# Reviewing replacements in a minibinder against an anti-sigma factor antagonist

The target, an anti-sigma factor antagonist from Spirochaetota: MKYVLEEGKGSVTIKIEEELLNTQNSEELKTILNELYIKGNRQIEMDLSRVKATNSSGIGKILFFYKKLSEEGGSLKIKAISKDLKETFKLLRLDKLFNL

The starting binder, a helical minibinder of 86 residues: NEEEEESSFYDEYYEDFKEYFEELFRALKKLRRKYKESGNPVDEEKLKFLAKFIIDFLRYLKENSGDEEMVEEFEELEEEVKELVQ

Here is the predicted structure of the unmutated complex.
Amino acid sequence: MKYVLEEGKGSVTIKIEEELLNTQNSEELKTILNELYIKGNRQIEMDLSRVKATNSSGIGKILFFYKKLSEEGGSLKIKAISKDLKETFKLLRLDKLFNL
Amino acid sequence: NEEEEESSFYDEYYEDFKEYFEELFRALKKLRRKYKESGNPVDEEKLKFLAKFIIDFLRYLKENSGDEEMVEEFEELEEEVKELVQ
């Protein structure tokens, strides 16, 4: 999976450089997010501006880390999102959860 | 390991996922009604996508749950979705 990490003040941003977040690369996303978590990151942002579509596996990984970080006083936020994926999140009733 | 942690997460947060799928099921019903009234191909596409999403996610949870009661409830929800979109 193509991605870029950017470190900010008290947060880290993962930018996903794929147009499709599918079952295979969502497993890679899980591994990357878990590595960030193990290193002590608790404020994680996702830039999904290049992602046009996803499936239940991709959403499942995002929800898993959203809950995991939230329970420890951290956060998983969506910093940016494509038009197409935003409509998908709205359809899946996830737009309010991520303040989109 | 990561796979076991994820599976445990779905079992641990079962009630949250149940509430989420109930919300999605209500959304599916509204979308089905909208499509029946409109005949709009865009509404049909959204309906098919949402139904497939729910079914795929429920199947994943069933495969990764160690709780027979949860599996049974997910099977019932899957069947309800299938019946709704026939």

The site is mostly helical. Target Ile59, Gly60, Leu63, Phe64, Leu91, Leu92 and Leu94 form a nonpolar surface, bordered by charged residues including Lys30, Lys61, Lys67, Lys68, Glu71 and Arg93. The binder meets it with its first two helices.

Structures and binding changes alike come from a computational model, not from measurement. Each candidate is built on the running best, initially the starting binder, and compared with it.

## Phe9→Ser/Asp16→Glu/Ser38→Thr/Asp67→Asn

In the binder's first helix, Phe9 rests against target Phe64 and Lys67, and Asp16 grazes that lysine. Binder Ser38 and Asp67 have no steady partners. In the prediction, these replacements seem to diminish affinity, and they are dropped.

Ser9 only brushes target Glu71. Losing the aromatic ring probably outweighs the new contacts, a salt bridge from Glu16 to target Lys67 and packing of binder Phe17 against target Phe64.

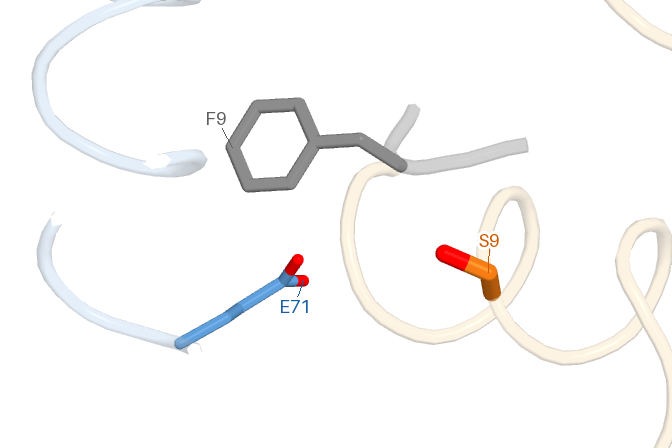
Phe9→Ser near target Glu71, with the old binder laid onto the new pose, the old side chain gray, the new one orange and the target's residues blue. Dashes in these pictures mark polar contacts in a single prediction; only those that persist from model to model count as bonds in the text.

## Tyr60→Trp

Tyr60, in the binder's second helix, lightly touches target Lys61. Applied to this binder, the replacement is predicted to yield looser binding, so tyrosine stays.

Trp60 lies against target Gly60. The larger ring may fit awkwardly so near the target's backbone, though the contacts alone do not explain the loss.

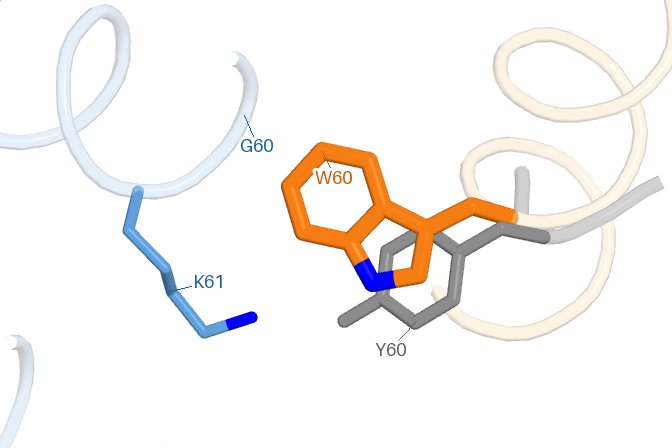
Tyr60→Trp beside target Gly60 and Lys61.

## Glu6→Leu/Glu23→Thr/Leu31→Glu/Asp56→Arg

Binder Glu6 forms a salt bridge with target Lys30, and Glu23 leans on target Arg93. Binder Leu31 and Asp56 skim target Leu91 and Ser56, respectively. The computed call on binding is strongly unfavorable, and the set is discarded.

The model cannot place this candidate reliably. Removing three acids while adding only one, plus an arginine, may suit the lysine-rich site poorly.

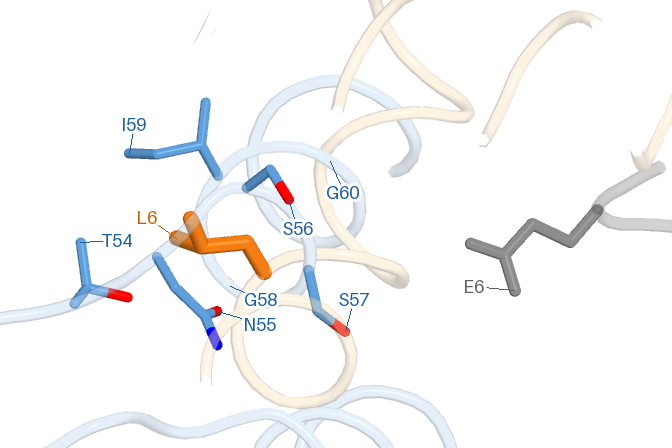
Glu6→Leu, with the variant laid onto the earlier design's pose and target Thr54 through Gly60 drawn.

## Glu2→Leu/Tyr20→Trp/Glu23→Asn/Phe57→Ala

Let's talk about a set spanning both contact helices. Binder Glu2 grazes target Asn34, while Tyr20 touches target Leu94 and hydrogen-bonds to the backbone of target Leu92. Glu23 meets target Arg93, and Phe57 covers target Ser56, Gly60 and Leu63. The set hardly changes predicted binding and is not kept.

Trp20 retains the tyrosine's contacts and adds target Leu63 and Arg93. Leu2 and Asn23 find no steady partner, Ala57 scarcely reaches target Ser56, and binder Asp16 approaches the like charge of target Glu71. Gains and losses may cancel.

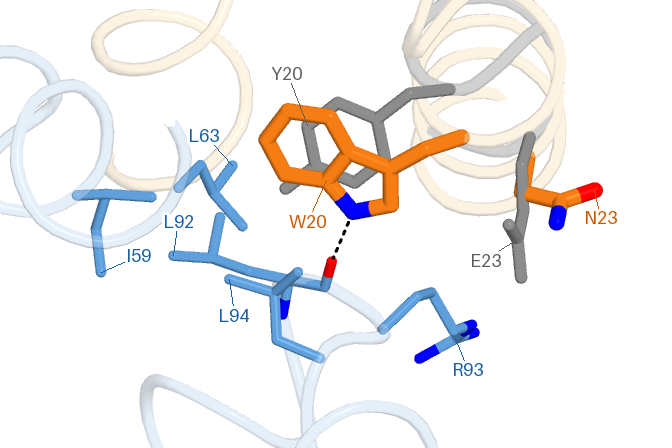
Tyr20→Trp/Glu23→Asn among target Ile59, Leu63, Leu92, Arg93 and Leu94.

## Glu2→Leu

Glu2, at the start of the binder's first helix, makes only glancing contact with target Asn34. The replacement seems to enhance predicted affinity greatly, and this candidate becomes the running best.

Leu2 nestles against target Lys30, Asn34 and Phe64. Binder Glu6 now reaches that phenylalanine too, and binder Glu3 pairs with target Lys30, despite nearing the like-charged target Glu27. Leucine probably anchors the helix end by covering the aromatic ring and the lysine's hydrocarbon stem.

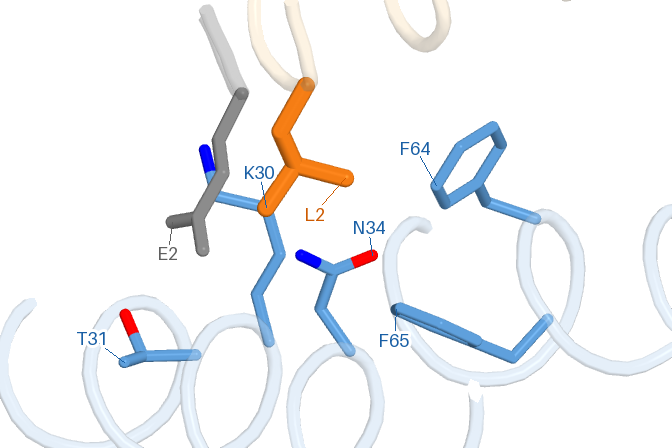
Glu2→Leu among target Lys30, Thr31, Asn34, Phe64 and Phe65.

## Glu6→Ile/Phe9→Val/Tyr20→Leu/Glu23→Phe

Binder Glu6 bridges target Lys30 and Lys61 and touches target Phe64, while Phe9 spans target Leu63, Phe64 and Lys67. Binder Tyr20 and Glu23 hold the target's Leu92 to Leu94 stretch. These replacements yield a much looser binder in the model and are rejected.

No dependable pose emerges. The new side chains cannot supply the salt bridges or the tyrosine's hydrogen bond, and valine has less reach than phenylalanine, so several attachments probably fail together.

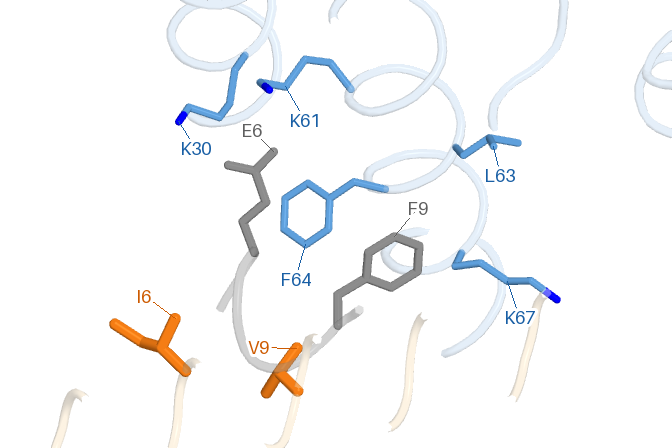
Glu6→Ile/Phe9→Val, laid onto the earlier design's pose, with target Lys30, Lys61, Leu63, Phe64 and Lys67.

## Glu5→Asp/Tyr10→Ser/Glu23→Arg/Phe53→Leu

Binder Glu5 pairs with target Lys68 and touches target Phe64, Tyr10 skims target Gly60, and Glu23 meets target Arg93. Binder Phe53 sits among target Asn55, Ser56, Ile59 and Leu92. Evaluated for predicted binding, the set is strongly unfavorable, and the running best stands.

The binding position is uncertain. Leucine may underfill the space around position 53, and Arg23 may repel target Arg93, but neither effect is isolated.

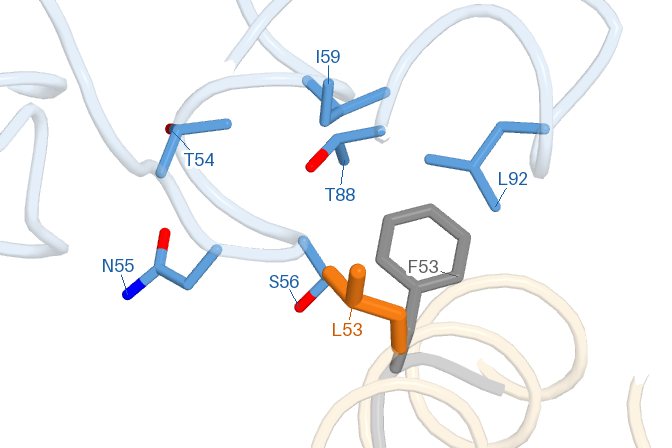
Phe53→Leu with target Asn55, Ser56, Ile59, Thr88 and Leu92.

## Glu15→Gly/Tyr20→Trp/Glu23→Ala/Ala27→Thr

Consider four positions in the binder's first helix. Glu15 has no steady partner, Tyr20 engages target Leu92 and Leu94, and Glu23 rests on target Arg93, which Ala27 just reaches. The set badly hurts modelled binding and is dropped.

Trp20 adds target Leu63 and Arg93, Ala23 still touches that arginine, and Thr27 hydrogen-bonds to it. Binder Asp16 gains a salt bridge to target Lys67, while binder Glu3 loses its bridge to target Lys30. These contacts hardly explain so large a loss; glycine may destabilize the helix.

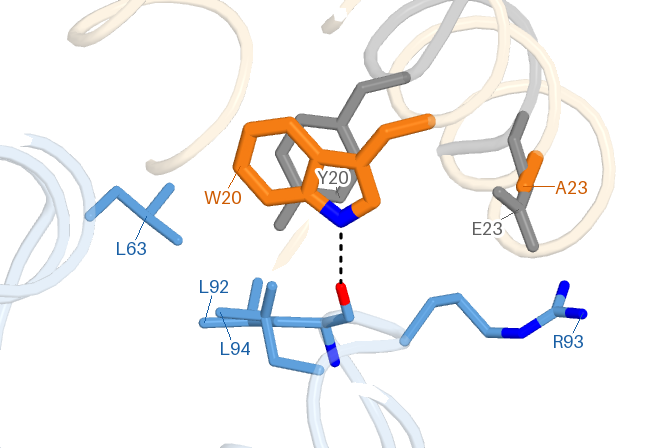
Tyr20→Trp/Glu23→Ala beside target Leu63, Leu92, Arg93 and Leu94.

## Tyr13→Asn/Tyr20→Trp/Ala27→Thr/Ser65→Ala

Binder Tyr13 lies against target Lys67 and Glu71, hydrogen-bonding to the latter. Tyr20 engages target Leu92 and Leu94, Ala27 grazes target Arg93, and Ser65, in a binder loop, has no steady partner. The set seems to enhance computed affinity, and all four replacements join Leu2 in the running best.

Asn13 hydrogen-bonds to target Lys67, and Thr27 to target Arg93. Trp20 keeps the backbone bond, presumably through its ring NH, and covers target Leu63 as well as Leu94. Broader packing and new polar bonds plausibly help. However, Trp20 and Thr27 also appear in the previous candidate, so context matters and no single replacement earns the credit.

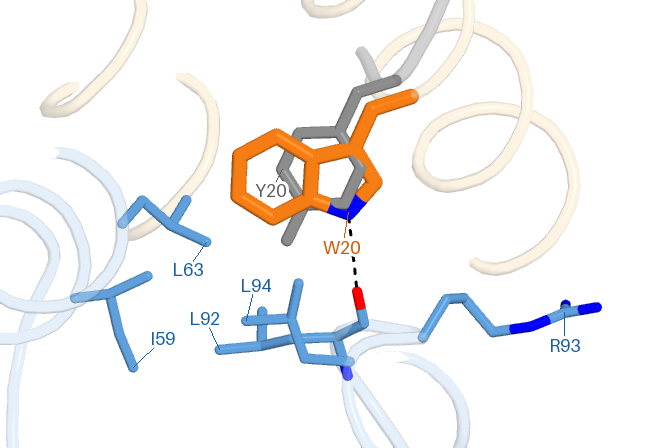
Tyr20→Trp among target Ile59, Leu63, Leu92, Arg93 and Leu94.

## Leu2→Phe/Phe9→Leu/Asp16→Ser/Phe57→Leu

Binder Leu2 and Phe9 flank target Phe64, Asp16 brushes target Lys67, and Phe57 covers target Ser56 and Gly60. Applied together, the replacements are expected to yield a far looser binder, and none is kept.

Phe2, Ser16 and Leu57 make no lasting contact, and Leu9 only grazes target Phe64. Binder Glu6 also lets go of target Lys61 and Phe64. This suggests that shape matters here as well as hydrophobicity.

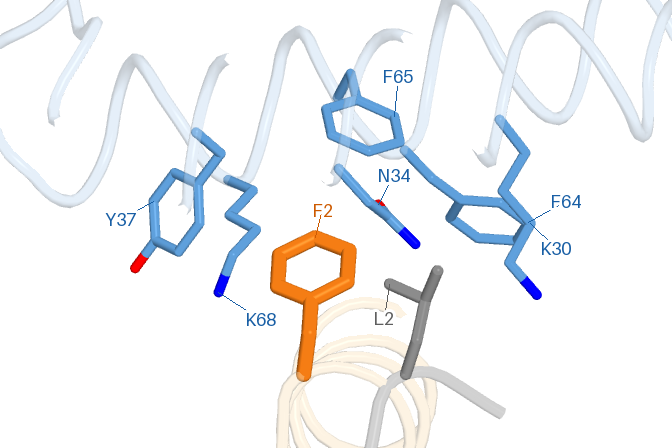
Leu2→Phe with target Lys30, Asn34, Tyr37, Phe64, Phe65 and Lys68.

## Glu12→Lys/Asn13→Tyr/Ala51→Gly/Phe57→Tyr

Binder Glu12 and Ala51 lack steady partners, Asn13 bonds to target Lys67, and Phe57 lies over target Ser56 and Gly60. The model's call on binding is strongly unfavorable, so the running best is unchanged.

Lys12 and Tyr13 both engage target Glu71, but Tyr57 retains only target Ser56, and binder Phe9 loses target Leu63. The added hydroxyl at position 57 may fit poorly, or Gly51 may loosen the binder's second helix.

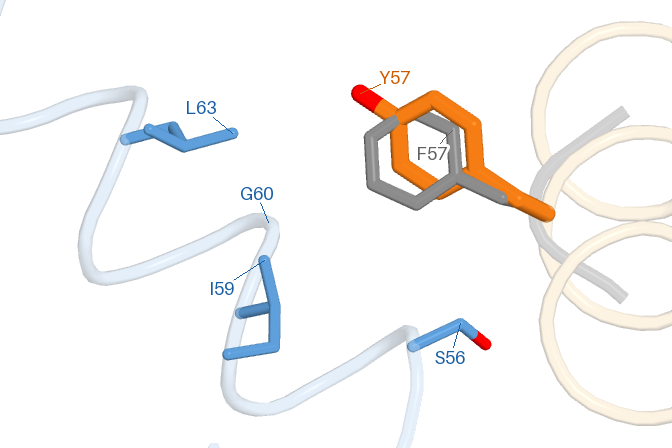
Phe57→Tyr beside target Ser56, Ile59, Gly60 and Leu63.

## Glu6→Gln/Phe49→Leu/Phe53→Val/Asp56→Tyr

Let's talk about two binder acids and two rings. Glu6 bridges target Lys30 and Lys61, and Asp56 skims target Ser56. Phe49 covers target Thr88, Leu91 and Leu92, while Phe53 meets target Asn55, Ser56, Ile59 and Leu92. Replacing them severely hurts predicted binding, and the candidate is set aside.

The pose shifts, with Tyr56 lying across target Ser56, Ser57, Gly60 and Phe64 and bonding to target Lys61. Leu49 and Val53 cover less than the rings did, and binder Gln6 and Leu2 disengage. The tyrosine's contacts apparently cannot make up for these losses.

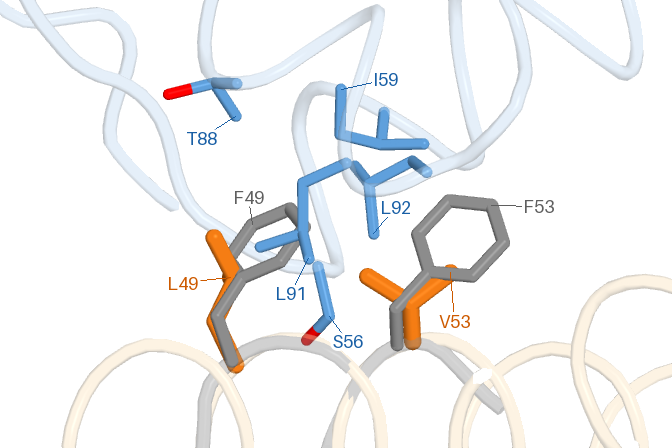
Phe53→Val/Phe49→Leu, with the old binder laid onto the new pose, near target Ser56, Ile59, Thr88, Leu91 and Leu92.

## Glu12→Lys

Glu12, in the binder's first helix, has no persistent contact with the target. The replacement seems to leave predicted affinity intact and is not carried forward.

Lys12 forms a salt bridge with target Glu71. Such a pair at the edge of an interface may gain little, because water already solvates both charges well.

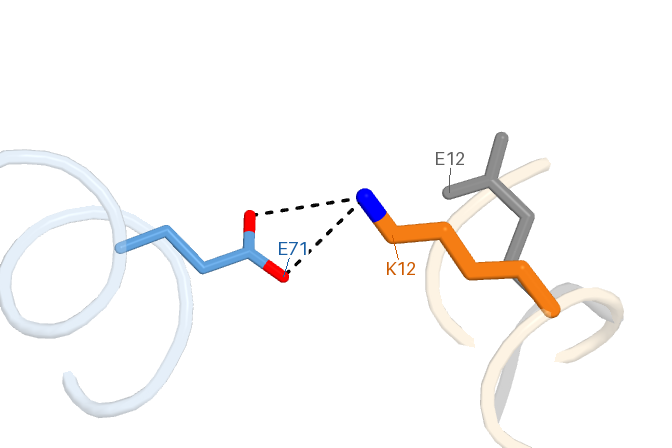
Glu12→Lys beside target Glu71.

## Glu6→Tyr/Phe53→Glu/Asp56→Gln/Phe57→Thr

Binder Glu6 pairs with target Lys30 and Lys61. Binder Phe53, Asp56 and Phe57 gather around target Ser56, with the rings extending to target Ile59, Gly60 and Leu92. The replacements yield a much looser binder in the prediction and are discarded.

The model settles on no trustworthy arrangement. Removing both rings and putting a carboxylate opposite nonpolar side chains is a likely cause, as is losing the lysines' acidic partner.

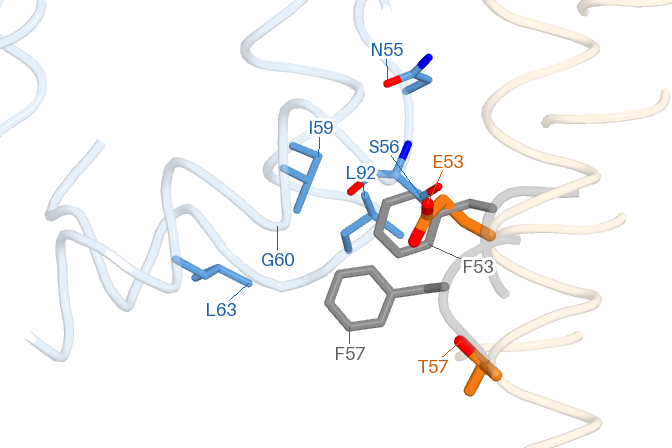
Phe53→Glu/Phe57→Thr with target Asn55, Ser56, Ile59, Gly60, Leu63 and Leu92.

## Glu6→Met/Lys46→Tyr/Phe49→Lys/Tyr60→Asn

Binder Glu6 bridges target Lys30 and Lys61, Lys46 leans on target Leu91, Phe49 covers target Thr88, Leu91 and Leu92, and Tyr60 meets target Ser56 and Ser57. The computed verdict on binding is strongly unfavorable, and nothing is kept.

Met6 preserves packing but cannot form salt bridges. Lys49 bonds to target Thr88 yet loses target Leu92, Tyr46 only brushes target Leu91, and Asn60 bonds to target Ser56. The new hydrogen bonds probably compensate poorly for lost charge pairing and aromatic coverage.

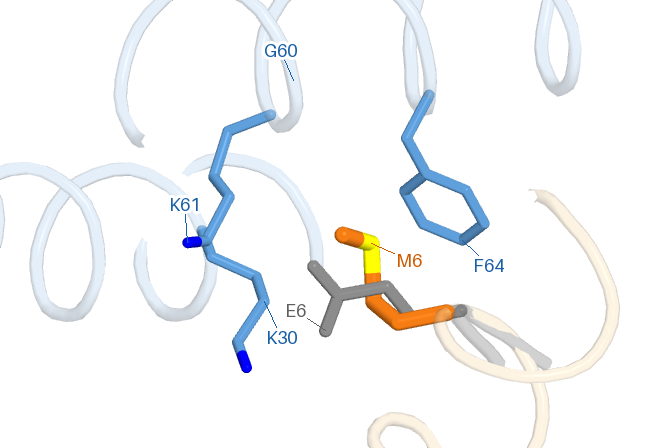
Glu6→Met among target Lys30, Gly60, Lys61 and Phe64.

## Glu5→Arg/Glu23→Leu/Leu24→Asn/Leu31→Thr

Turn to the binder's first helix, where Glu5 engages target Phe64 and Lys68, and Leu24 rests on target Leu92. Binder Glu23 and Leu31 skim target Arg93 and Leu91, respectively. The set is expected to hurt binding greatly and is dropped.

The pose is too uncertain to show new contacts. Arg5 would put a positive charge near target Lys68, and Asn24 a polar group against a leucine; either could contribute.

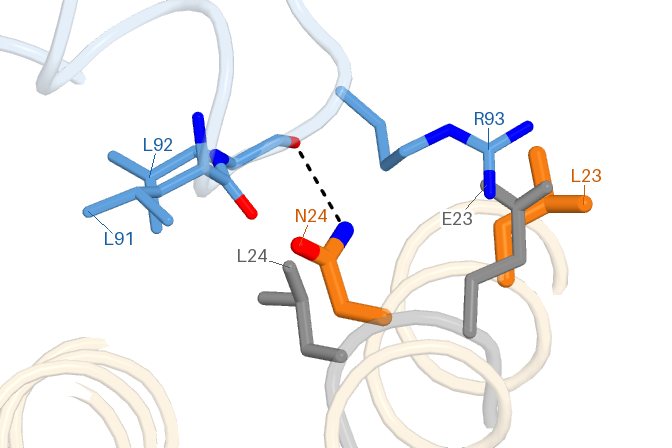
Leu24→Asn/Glu23→Leu near target Leu91, Leu92 and Arg93.

## Phe17→Gly

Phe17, midway along the binder's first helix, only just reaches target Leu63. The replacement seems to diminish modelled affinity sharply, so phenylalanine stays.

Gly17 has no steady contact. Farther away, binder Leu2 loses target Asn34 and Phe64, and binder Glu5 loses its salt bridge to target Lys68. Phe17 probably braces the helix that presents those residues, whereas glycine would leave a cavity and a more flexible backbone.

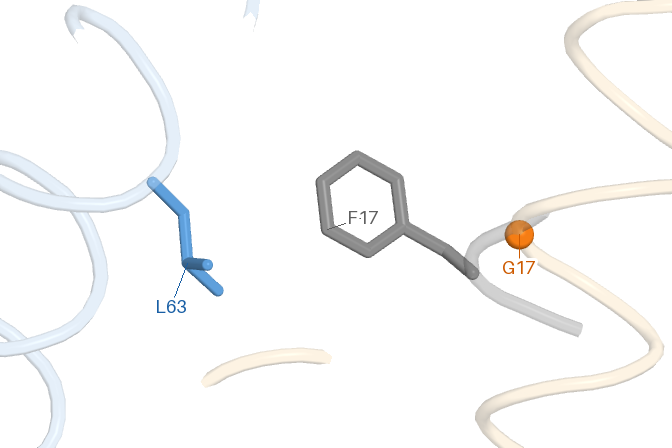
Phe17→Gly near target Leu63.

## Glu78→Leu

Glu78 sits in the binder's third helix, away from the target. Applied to this binder, the replacement yields looser predicted binding and is rejected.

Leu78 has no steady target contact either, so the interface does not explain the result. An effect on the binder's own fold is possible.

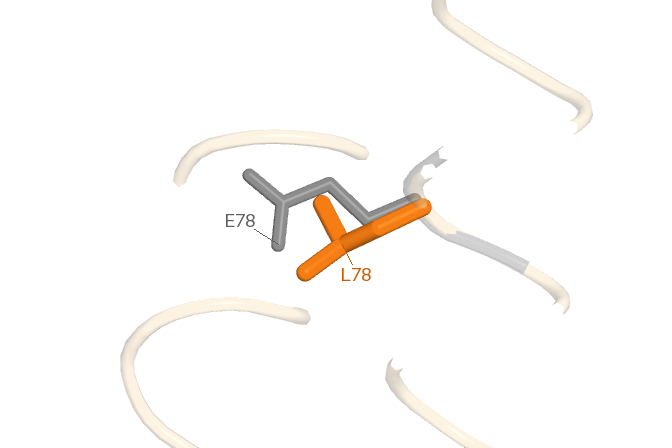
Glu78→Leu, with no target residue close enough to be drawn.

## Asp16→Glu

Asp16, in the binder's first helix, lightly touches target Lys67. Evaluated for its effect on predicted binding, the replacement is neutral, and aspartate stays.

The longer Glu16 completes a salt bridge with that lysine, perhaps at an offsetting cost in solvation and flexibility. This hints that the loss with Phe9→Ser/Asp16→Glu/Ser38→Thr/Asp67→Asn comes from the other replacements, although the background differs.

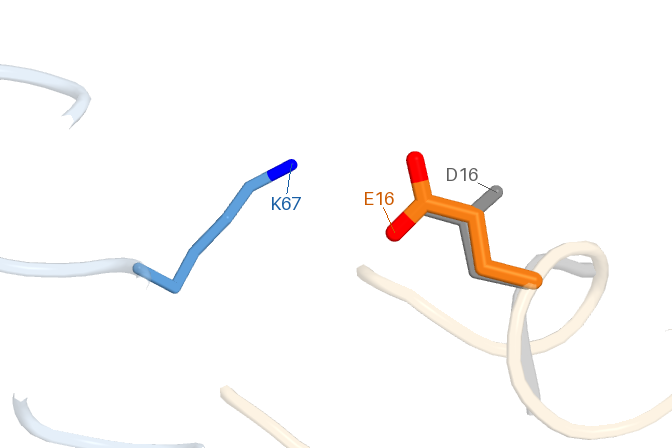
Asp16→Glu beside target Lys67.

## Glu2→Leu/Tyr13→Asn/Tyr20→Trp/Ala27→Thr/Ser65→Ala together

The overall best carries these five replacements. It is predicted to bind far better than the starting binder, and its interface is modelled with confidence.

Its sequence: NLEEEESSFYDENYEDFKEWFEELFRTLKKLRRKYKESGNPVDEEKLKFLAKFIIDFLRYLKENAGDEEMVEEFEELEEEVKELVQ

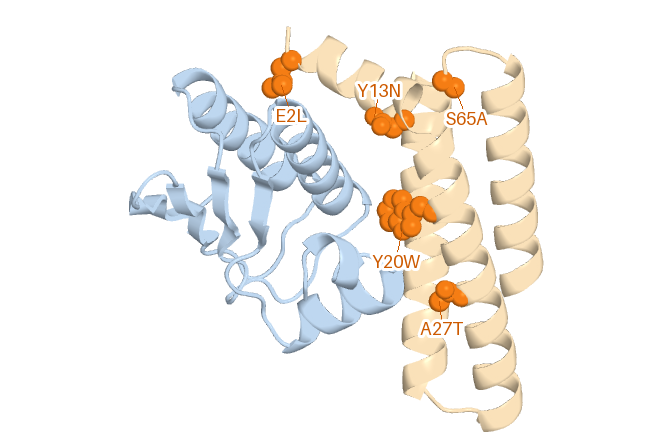
The whole final complex, with the target pale blue, the binder pale orange and the side chains that differ from the start as orange spheres.

## What this target wants from a binder

The predictions favor nonpolar coverage of two target areas, one around Leu63 and Phe64 and the other around Ile59, Leu91 and Leu92. Leucine at binder position 2, against target Lys30, Asn34 and Phe64, is the only gain traced to a single replacement. The favored binder also keeps phenylalanines at 9, 49, 53 and 57, leucine at 24, and tyrosine rather than tryptophan at 60. Position 20 suits an aromatic that can donate a hydrogen bond to the backbone of target Leu92.

Around that core, the predictions favor binder Glu5 and Glu6 facing target Lys68, Lys30 and Lys61, with small polar residues at 13 and 27 bonding to target Lys67 and Arg93. Most of these preferences rest on combined replacements, so their individual weights are uncertain.

The predictions argue against shrinking the interface rings or making them polar, removing the acids that face the target's lysines, and putting glycine in the contact helices. Extra salt bridges from binder positions 12 and 16 bring no computed benefit. Little or no target contact does not make a position free to change, since replacing binder Phe17 with glycine or Glu78 with leucine weakens predicted binding.